Nanobody mutations at a site on ribosomal-protein-serine acetyltransferase

A surface that mixes aromatic, aliphatic and charged groups poses a double problem: a binder must cover the greasy parts without stranding polar atoms away from water. This site on ribosomal-protein-serine acetyltransferase from Gammaproteobacteria presented such a mixture, spread over helices, strands and loops. Every structure and effect described here came from a model's prediction of the interface, not from measurement.

Target sequence: MTETIKVSESLELHAVAESHVTPLYQLICKNKTWLQQSLNWPQFVQSEEDTRKTVQGNVMLHQRGYAKMFMIFKEDELIGVISFNRIEPLNKTAEIGYWLDESHPGAGDHFSGAAGIDSSLRSVW

Starting nanobody: QVQLVESGGGLVQAGGTLKLSCAASGSTFFILAMAWYRQAPGKQRELVASIISSGRTNYADSVKGRFTISKDNAENTLYLRMNSLKPEDTAVYYCKAFTLVAFSGSDYWGQGTQVTVSS

Structure prediction before any mutation:
Amino acid sequence: MTETIKVSESLELHAVAESHVTPLYQLICKNKTWLQQSLNWPQFVQSEEDTRKTVQGNVMLHQRGYAKMFMIFKEDELIGVISFNRIEPLNKTAEIGYWLDESHPGAGDHFSGAAGIDSSLRSVW
Amino acid sequence: QVQLVESGGGLVQAGGTLKLSCAASGSTFFILAMAWYRQAPGKQRELVASIISSGRTNYADSVKGRFTISKDNAENTLYLRMNSLKPEDTAVYYCKAFTLVAFSGSDYWGQGTQVTVSS
């Protein structure tokens, strides 16, 4: 069962799963050039197998609660990733990161407000 | 958190061979890439060779055909086999690991191992 969080009428978060490997790899490749401007990992994603290893590792972390990674869907289209890293349950803290498809910058407004995102993700923790 | 410990450095005559090892421990499942860097006195640290989790390698032009990077995934150990060593290969060699957890990347470095090539 895929864990799903509704962010708005058009935006949903889906917990990372194996079915996301292919569309995520395609999305990374589409956005590689601009992602490399500020991030150092896109250069290491050179095949779908590289993305599969990332997905599988994050499925494991998600199940264990060490990190929570979600695919961002606009309706049926994968448009980005949001993740909660270094989760410290005793302190109830986590680091939040996300990135979006270059052609969907408006969706970022839903994730820049800590209160809105925090409200949805507290139900996950 | 990843810890890296290099070994295998030493003094060798020009034309000789050395094999460097870098043992990785901790959260090694998330290592997406590993590399060897080197730094000679008074110079900037430079990439020597890299390997990504899929097995693709990359080499600096100055070491192509002489050096081989490899990784034993079962032992979480990175290797650098250095053949036909030259005095200009003299440097401290550093192991680097890059981890990716939920698209948040982190670099980890070892303490370095000295390689000295005498003429």
């Amino acid at each position: 069962m895929t864990e799903t969080i509704k962010v708005s009428e058009s935006l949903e978060l889906h917990a990372v799963a194996e079915s996301h490997v292919t569309p995520l790899y395609q999305l990374i490749c589409k956005n590689k050039t601009w992602l490399q401007q500020s991030l150092n990992w896109p250069q290491f994603v050179q095949s779908e197998e590289d993305t599969r290893k990332t997905v599988q590792g994050n499925v494991m972390l998600h199940q264990r609660g060490y990190a929570k990674m979600f695919m961002i869907f606009k309706e049926d289209e994968l448009i980005g990733v949001i993740s909660f890293n270094r989760i410290e349950p005793l302190n109830k803290t986590a680091e939040i990161g996300y990135w979006l498809d270059e052609s969907h910058p408006g969706a970022g407004d839903h994730f820049s407000g800590a209160a809105g995102i925090d409200s949805s993700l507290r139900s996950v923790w | 958190q990843v810890q890296l410990v290099e070994s295998g450095g030493g003094l060798v005559q020009a034309g000789g061979t050395l094999k460097l090892s870098c043992a990785a421990s901790g959260s090694t499942f998330f290592i997406l890439a590993m590399a060897w860097y080197r730094q000679a006195p008074g110079k900037q640290r430079e990439l020597v060779a890299s390997i990504i989790s899929s097995g693709r390698t990359n080499y600096a032009d100055s070491v192509k055909g002489r050096f081989t990077i490899s990784k034993d995934n079962a032992e979480n150990t990175l290797y650098l086999r250095m053949n036909s060593l030259k005095p200009e290969d003299t440097a401290v060699y550093y192991c680097k690991a890059f981890t990716l957890v939920a698209f948040s990347g982190s670099d980890y470095w070892g303490q370095g191992t000295q390689v000295t090539v005498s003429s």

Numbering is sequential along each chain, without an antibody scheme. Initially, all three of the nanobody's binding loops (CDRs) took part. In CDR1, Phe29 and Phe30 lay against the target helix bearing Gly57. Binder residues Leu32, Ala33, Ile52 and Phe98 gathered around target Phe44, while Phe103 in CDR3 reached a largely hydrophobic pocket. This design served as the first lead.

Candidate 1. Leu100→Phe, in CDR3, lowered predicted affinity. The leucine had rested against target Trp41, and the mutant could not be placed with confidence. A rigid, larger ring may have fitted that space less well than a branched chain.

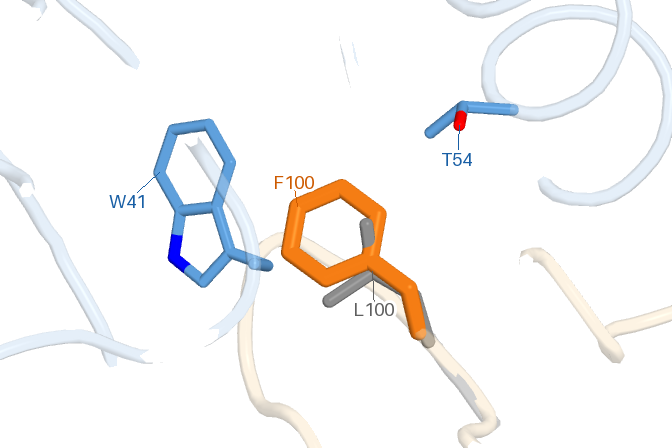
Leu100→Phe near target Trp41 and Thr54, with the old side chain gray, the new one orange and target residues blue. The close-ups each come from a single predicted structure, whose polar contacts are dashed; only those that persist from model to model count as bonds in the text.

Candidate 2. Leu32→Gly/Asp107→Trp ranked lower than the current lead. Leu32 in CDR1 had covered part of target Phe44, whereas Asp107 in CDR3 had no steady partner. No reliable complex emerged. Glycine removes a packing side chain and loosens the backbone, a plausible cost, although the tryptophan may also have contributed.

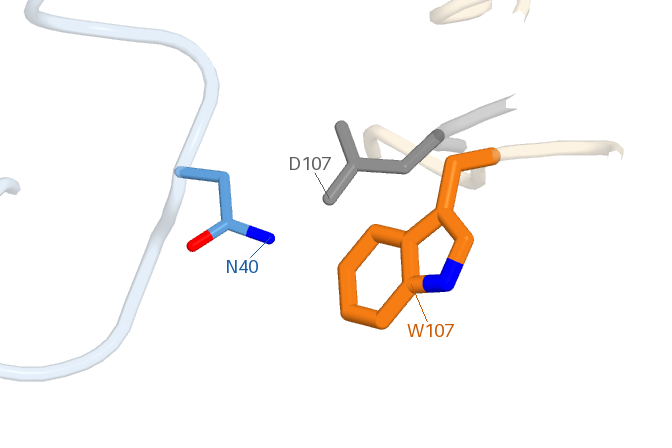
Asp107→Trp, shown with target Asn40.

Candidate 3. With Leu100→Met/Phe103→Trp, both in CDR3, computed binding went down. Both original residues had touched target Trp41, and Phe103 had also reached target Ile28, Met69, Val81 and Trp99, among others. The new arrangement was uncertain. Tryptophan may have crowded the pocket, or flexible methionine may have packed less snugly.

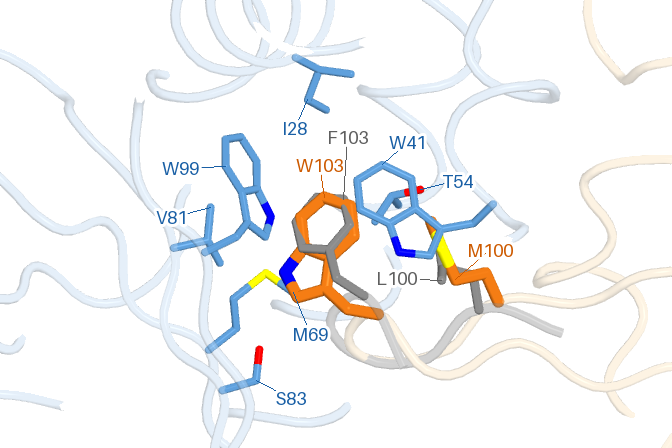
Leu100→Met/Phe103→Trp among target Ile28, Trp41, Met69, Val81 and Trp99.

Candidate 4. Arg56→Ser/Ser104→Arg was expected to be a stronger binder and became the current lead. In CDR2, Arg56 had hydrogen-bonded to target Gln46, which serine only grazed. In CDR3, Ser104 had merely brushed target Asn85, but arginine formed a salt bridge with target Glu95. Elsewhere, binder Ser54 gained a backbone hydrogen bond to target Asp50 and binder Phe29 met target Gln56, though binder Lys71 approached the like charge of target Lys53. Pairing a long, positive side chain with a carboxylate was a likely benefit, but neither mutation was tested alone.

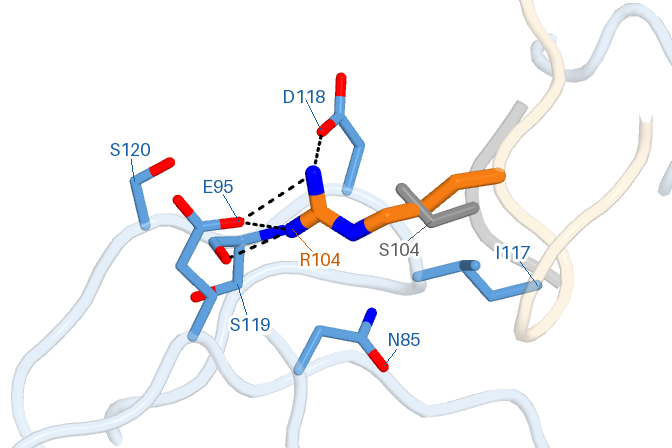
Ser104→Arg with target residues including Asn85 and Glu95.

Candidate 5. Phe30→Ile/Ser56→Ala ranked far lower than the current lead. Phe30 had lain across target Gly57 and Leu61, while Ser56 had hardly engaged target Gln46. The mutant's contacts could not be trusted. Glycine leaves a flat patch on a helix, which a phenyl ring may cover better than isoleucine, although the loss of the serine hydroxyl could also have mattered.

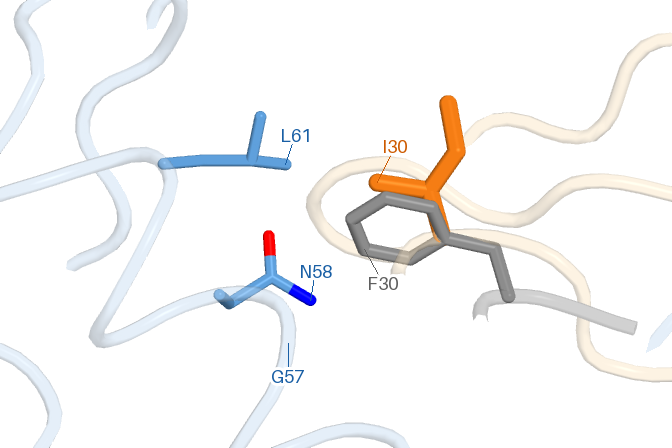
Phe30→Ile beside target Gly57, Asn58 and Leu61.

Candidate 6. After Ala102→Gln/Arg104→Tyr in CDR3, predicted affinity fell sharply. Ala102 had made a backbone hydrogen bond to target Asn58, and Arg104 had paired with target Glu95. With no dependable structure, two explanations remained open: glutamine needed more room, and neutral tyrosine could not supply a salt bridge.

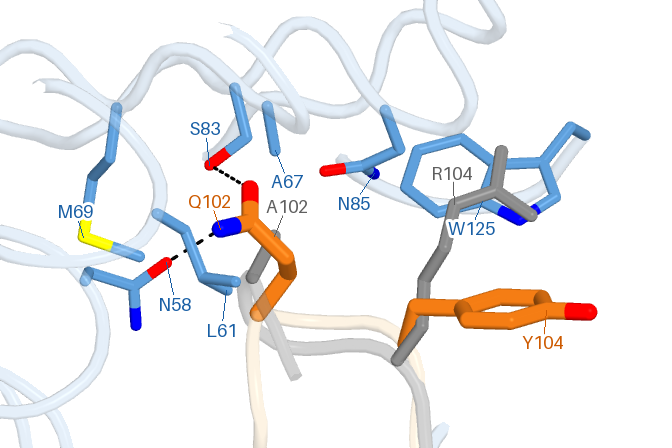
Ala102→Gln/Arg104→Tyr with target Asn58, Leu61, Met69, Ser83 and Asn85.

Candidate 7. Leu32→Gly/Arg104→Ser was expected to be a much weaker binder. It removed the side chains that had met target Phe44 and Glu95, and no convincing binding geometry was found. Both candidates containing Gly32 had now lost ground, though neither isolated that mutation.

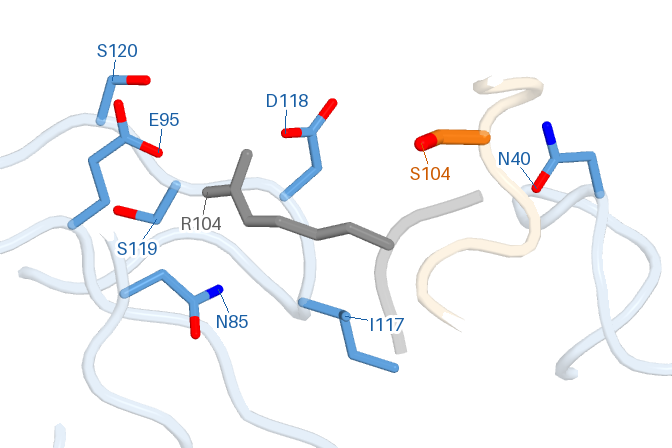
Arg104→Ser, laid onto the earlier design's pose, with target Asn40, Asn85 and Glu95.

Candidate 8. Phe30→Met/Arg104→Tyr sent computed binding down steeply. The ring over target Gly57 and Leu61 was gone, as was the charge facing target Glu95, and the nanobody's placement became uncertain. Methionine is hydrophobic but lacks a flat face, so lost shape, lost charge or both could have been responsible.

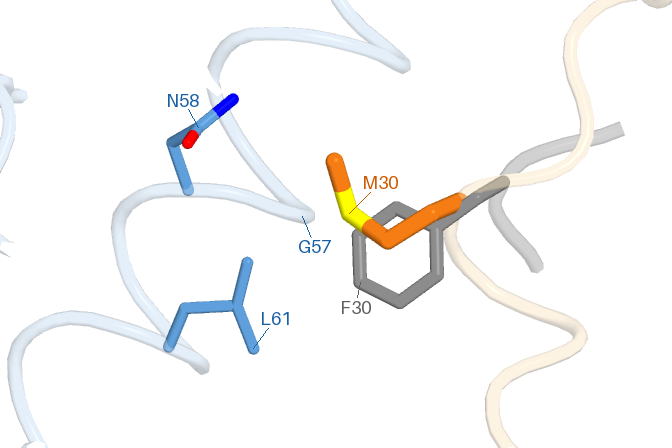
Phe30→Met alongside target Gly57, Asn58 and Leu61.

Candidate 9. Ser54→Trp, in CDR2, caused a large fall in predicted affinity. The serine had made a backbone hydrogen bond to target Asp50, and the tryptophan's contacts were unresolved. A bulky indole probably could not be accommodated so close to this polar stretch of the target without displacing the loop.

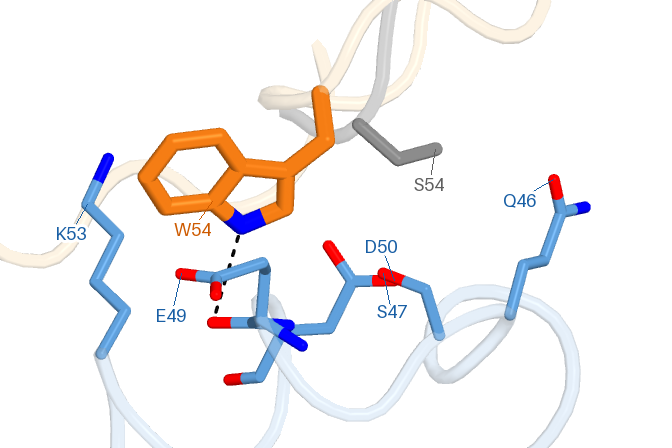
Ser54→Trp near target Gln46, Ser47, Glu49, Asp50 and Lys53.

Candidate 10. Leu32→Met/Phe98→Tyr ranked lower. Both original side chains had leaned on target Phe44, and Phe98, in CDR3, had also met target Asn40 and Trp41. The prediction gave no firm replacement for these contacts. The cluster may have been sensitive to shape, or to a hydroxyl buried without a partner.

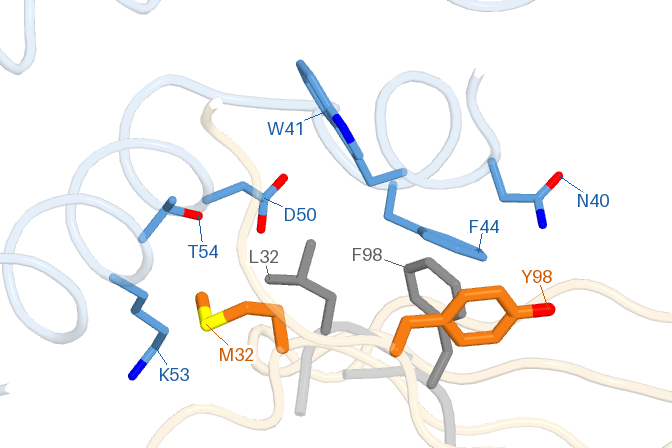
Leu32→Met/Phe98→Tyr with target residues including Asn40, Trp41 and Phe44.

Candidate 11. For Ala33→Asn/Phe103→Leu, computed binding dropped far below that of the current lead. Ala33 in CDR1 had sat against target Phe44, and Phe103 had occupied the pocket around target Trp41, Met69 and Val81. The mutant had no well-defined position. A larger, polar residue beside an aromatic ring may have been costly, but its effect could not be separated from the leucine's.

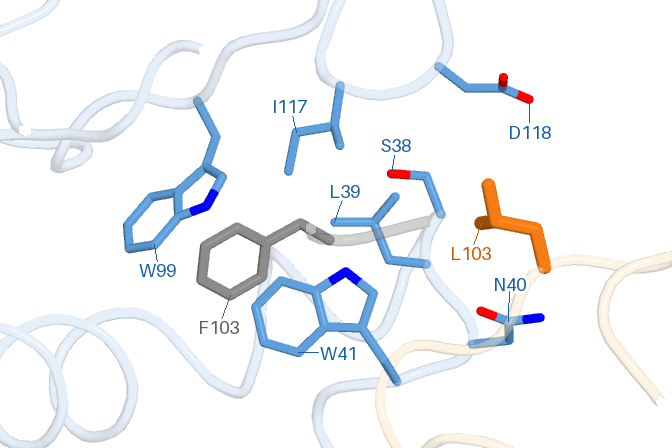
Phe103→Leu, superimposed on the earlier design's pose, with target Leu39, Asn40, Trp41 and Trp99.

Candidate 12. With Ala102→Gly/Phe103→Ile, predicted affinity rose greatly, and both mutations entered the current lead. Gly102 kept the backbone hydrogen bond to target Asn58. Ile103 kept the one to target Trp41 and added another to Ser83. It still touched target Val81, but exchanged the ring's other packing partners for Gly97, Tyr98, Trp99 and Leu121. Binder Val101 gained a backbone hydrogen bond to target Asn85, and binder Asp107 bonded to target Asn40. Meanwhile, binder Ser53 lost a hydrogen bond to target Asp50, and binder Phe98 left target Asn40 and Trp41. Together, the smaller residues may have let CDR3 settle against the target's strands.

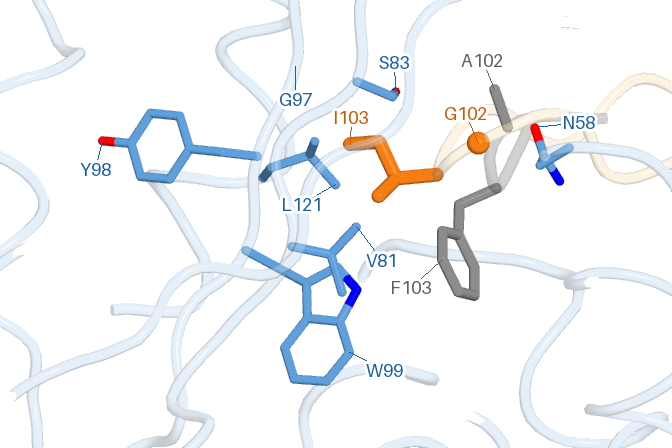
Ala102→Gly/Phe103→Ile with target Asn58, Val81, Ser83, Gly97, Tyr98 and Trp99.

Candidate 13. Phe98→Leu ranked higher and was carried forward. In the current lead, the phenylalanine had contacted only target Phe44, whereas leucine also reached Asn40 and Trp41. Binder Ser53 recovered its hydrogen bond to target Asp50, while binder Asp107 lost its bond to target Asn40. The smaller, branched side chain apparently suited the rearranged interface.

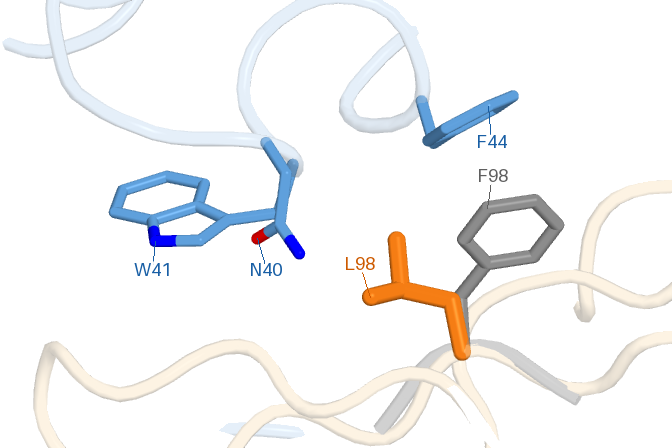
Phe98→Leu beside target Asn40, Trp41 and Phe44.

Candidate 14. Phe30→Trp/Ser56→Arg was expected to be a weaker binder. Tryptophan stayed on target Gly57 but traded Met60 and Leu61 for Lys53. Arginine kept the hydrogen bond that Ser56 by then made to target Gln46 and added a salt bridge with Asp50. Binder Ser54 met target Glu49, but binder Phe29 and Ser53 lost their respective contacts with target Gly57 and Asp50. The new salt bridge seemingly did not repay the disturbance around it.

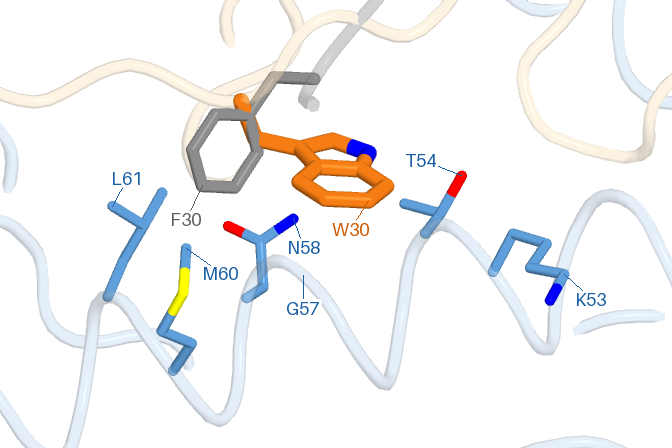
Phe30→Trp with target Lys53, Gly57, Met60 and Leu61.

Candidate 15. Ile103→Tyr/Ser106→Gln, in CDR3, brought computed binding down. Tyrosine retained the backbone hydrogen bond to target Trp41 but lost the one to Ser83, along with isoleucine's packing against target Val81, Gly97, Tyr98, Trp99 and Trp125. Binder residue 106 only skimmed target Asn40 in either form. Binder Phe29 gained contact with target Met60, and binder Ser56 lost its bond to target Gln46. The contacts suggested that the bulky phenol was the main cause, though it was not tested separately.

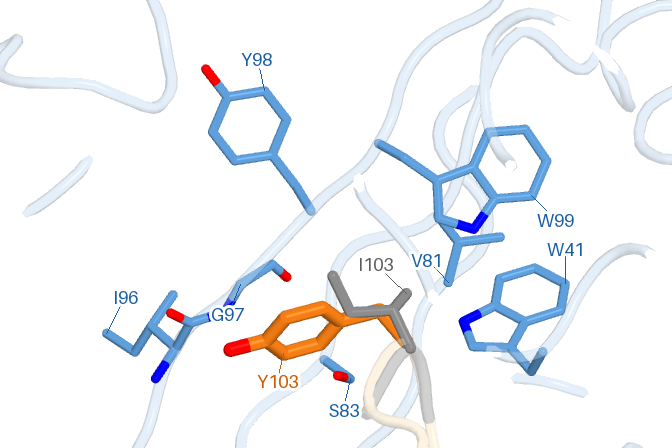
Ile103→Tyr among target Trp41, Val81, Ser83, Gly97, Tyr98 and Trp99.

The best design overall was candidate 13, which carried Arg56→Ser/Phe98→Leu/Ala102→Gly/Phe103→Ile/Ser104→Arg. It ranked far higher than the starting nanobody, and its interface was predicted with confidence.

Final sequence: QVQLVESGGGLVQAGGTLKLSCAASGSTFFILAMAWYRQAPGKQRELVASIISSGSTNYADSVKGRFTISKDNAENTLYLRMNSLKPEDTAVYYCKALTLVGIRGSDYWGQGTQVTVSS

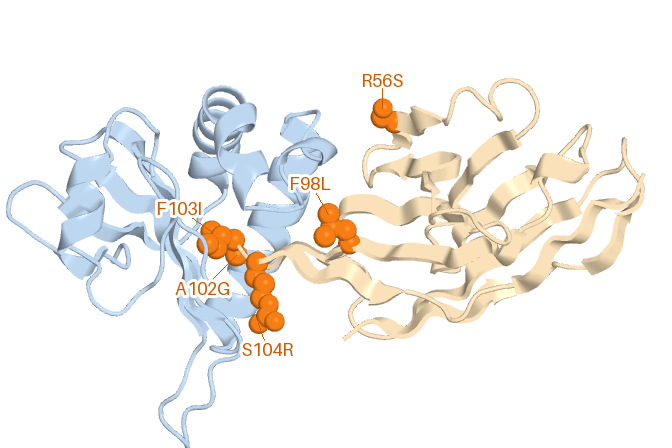
The whole final complex, with the target pale blue, the binder pale orange and side chains that differ from the start as orange spheres.

The predictions favored a CDR3 with compact side chains that let its backbone hydrogen-bond to the target. That meant Gly102 together with Ile103 against the strands, and leucines at binder positions 98 and 100 beside target Trp41. They also favored designs with a positive Arg104 facing target Glu95. In the other loops, the preferred design kept Phe30 over target Gly57, Met60 and Leu61, aliphatic residues at 32, 33 and 52 around target Phe44, and small, polar serines at 53, 54 and 56 facing target Asp50 and Gln46.

The clearest things to avoid, because each was tested alone, were tryptophan at binder position 54 and phenylalanine at 100. Paired mutations also argued, less directly, against tryptophan or tyrosine at 103 and against replacing Phe30, Leu32 or Arg104. At this site, computed binding generally rewarded close fit over added bulk.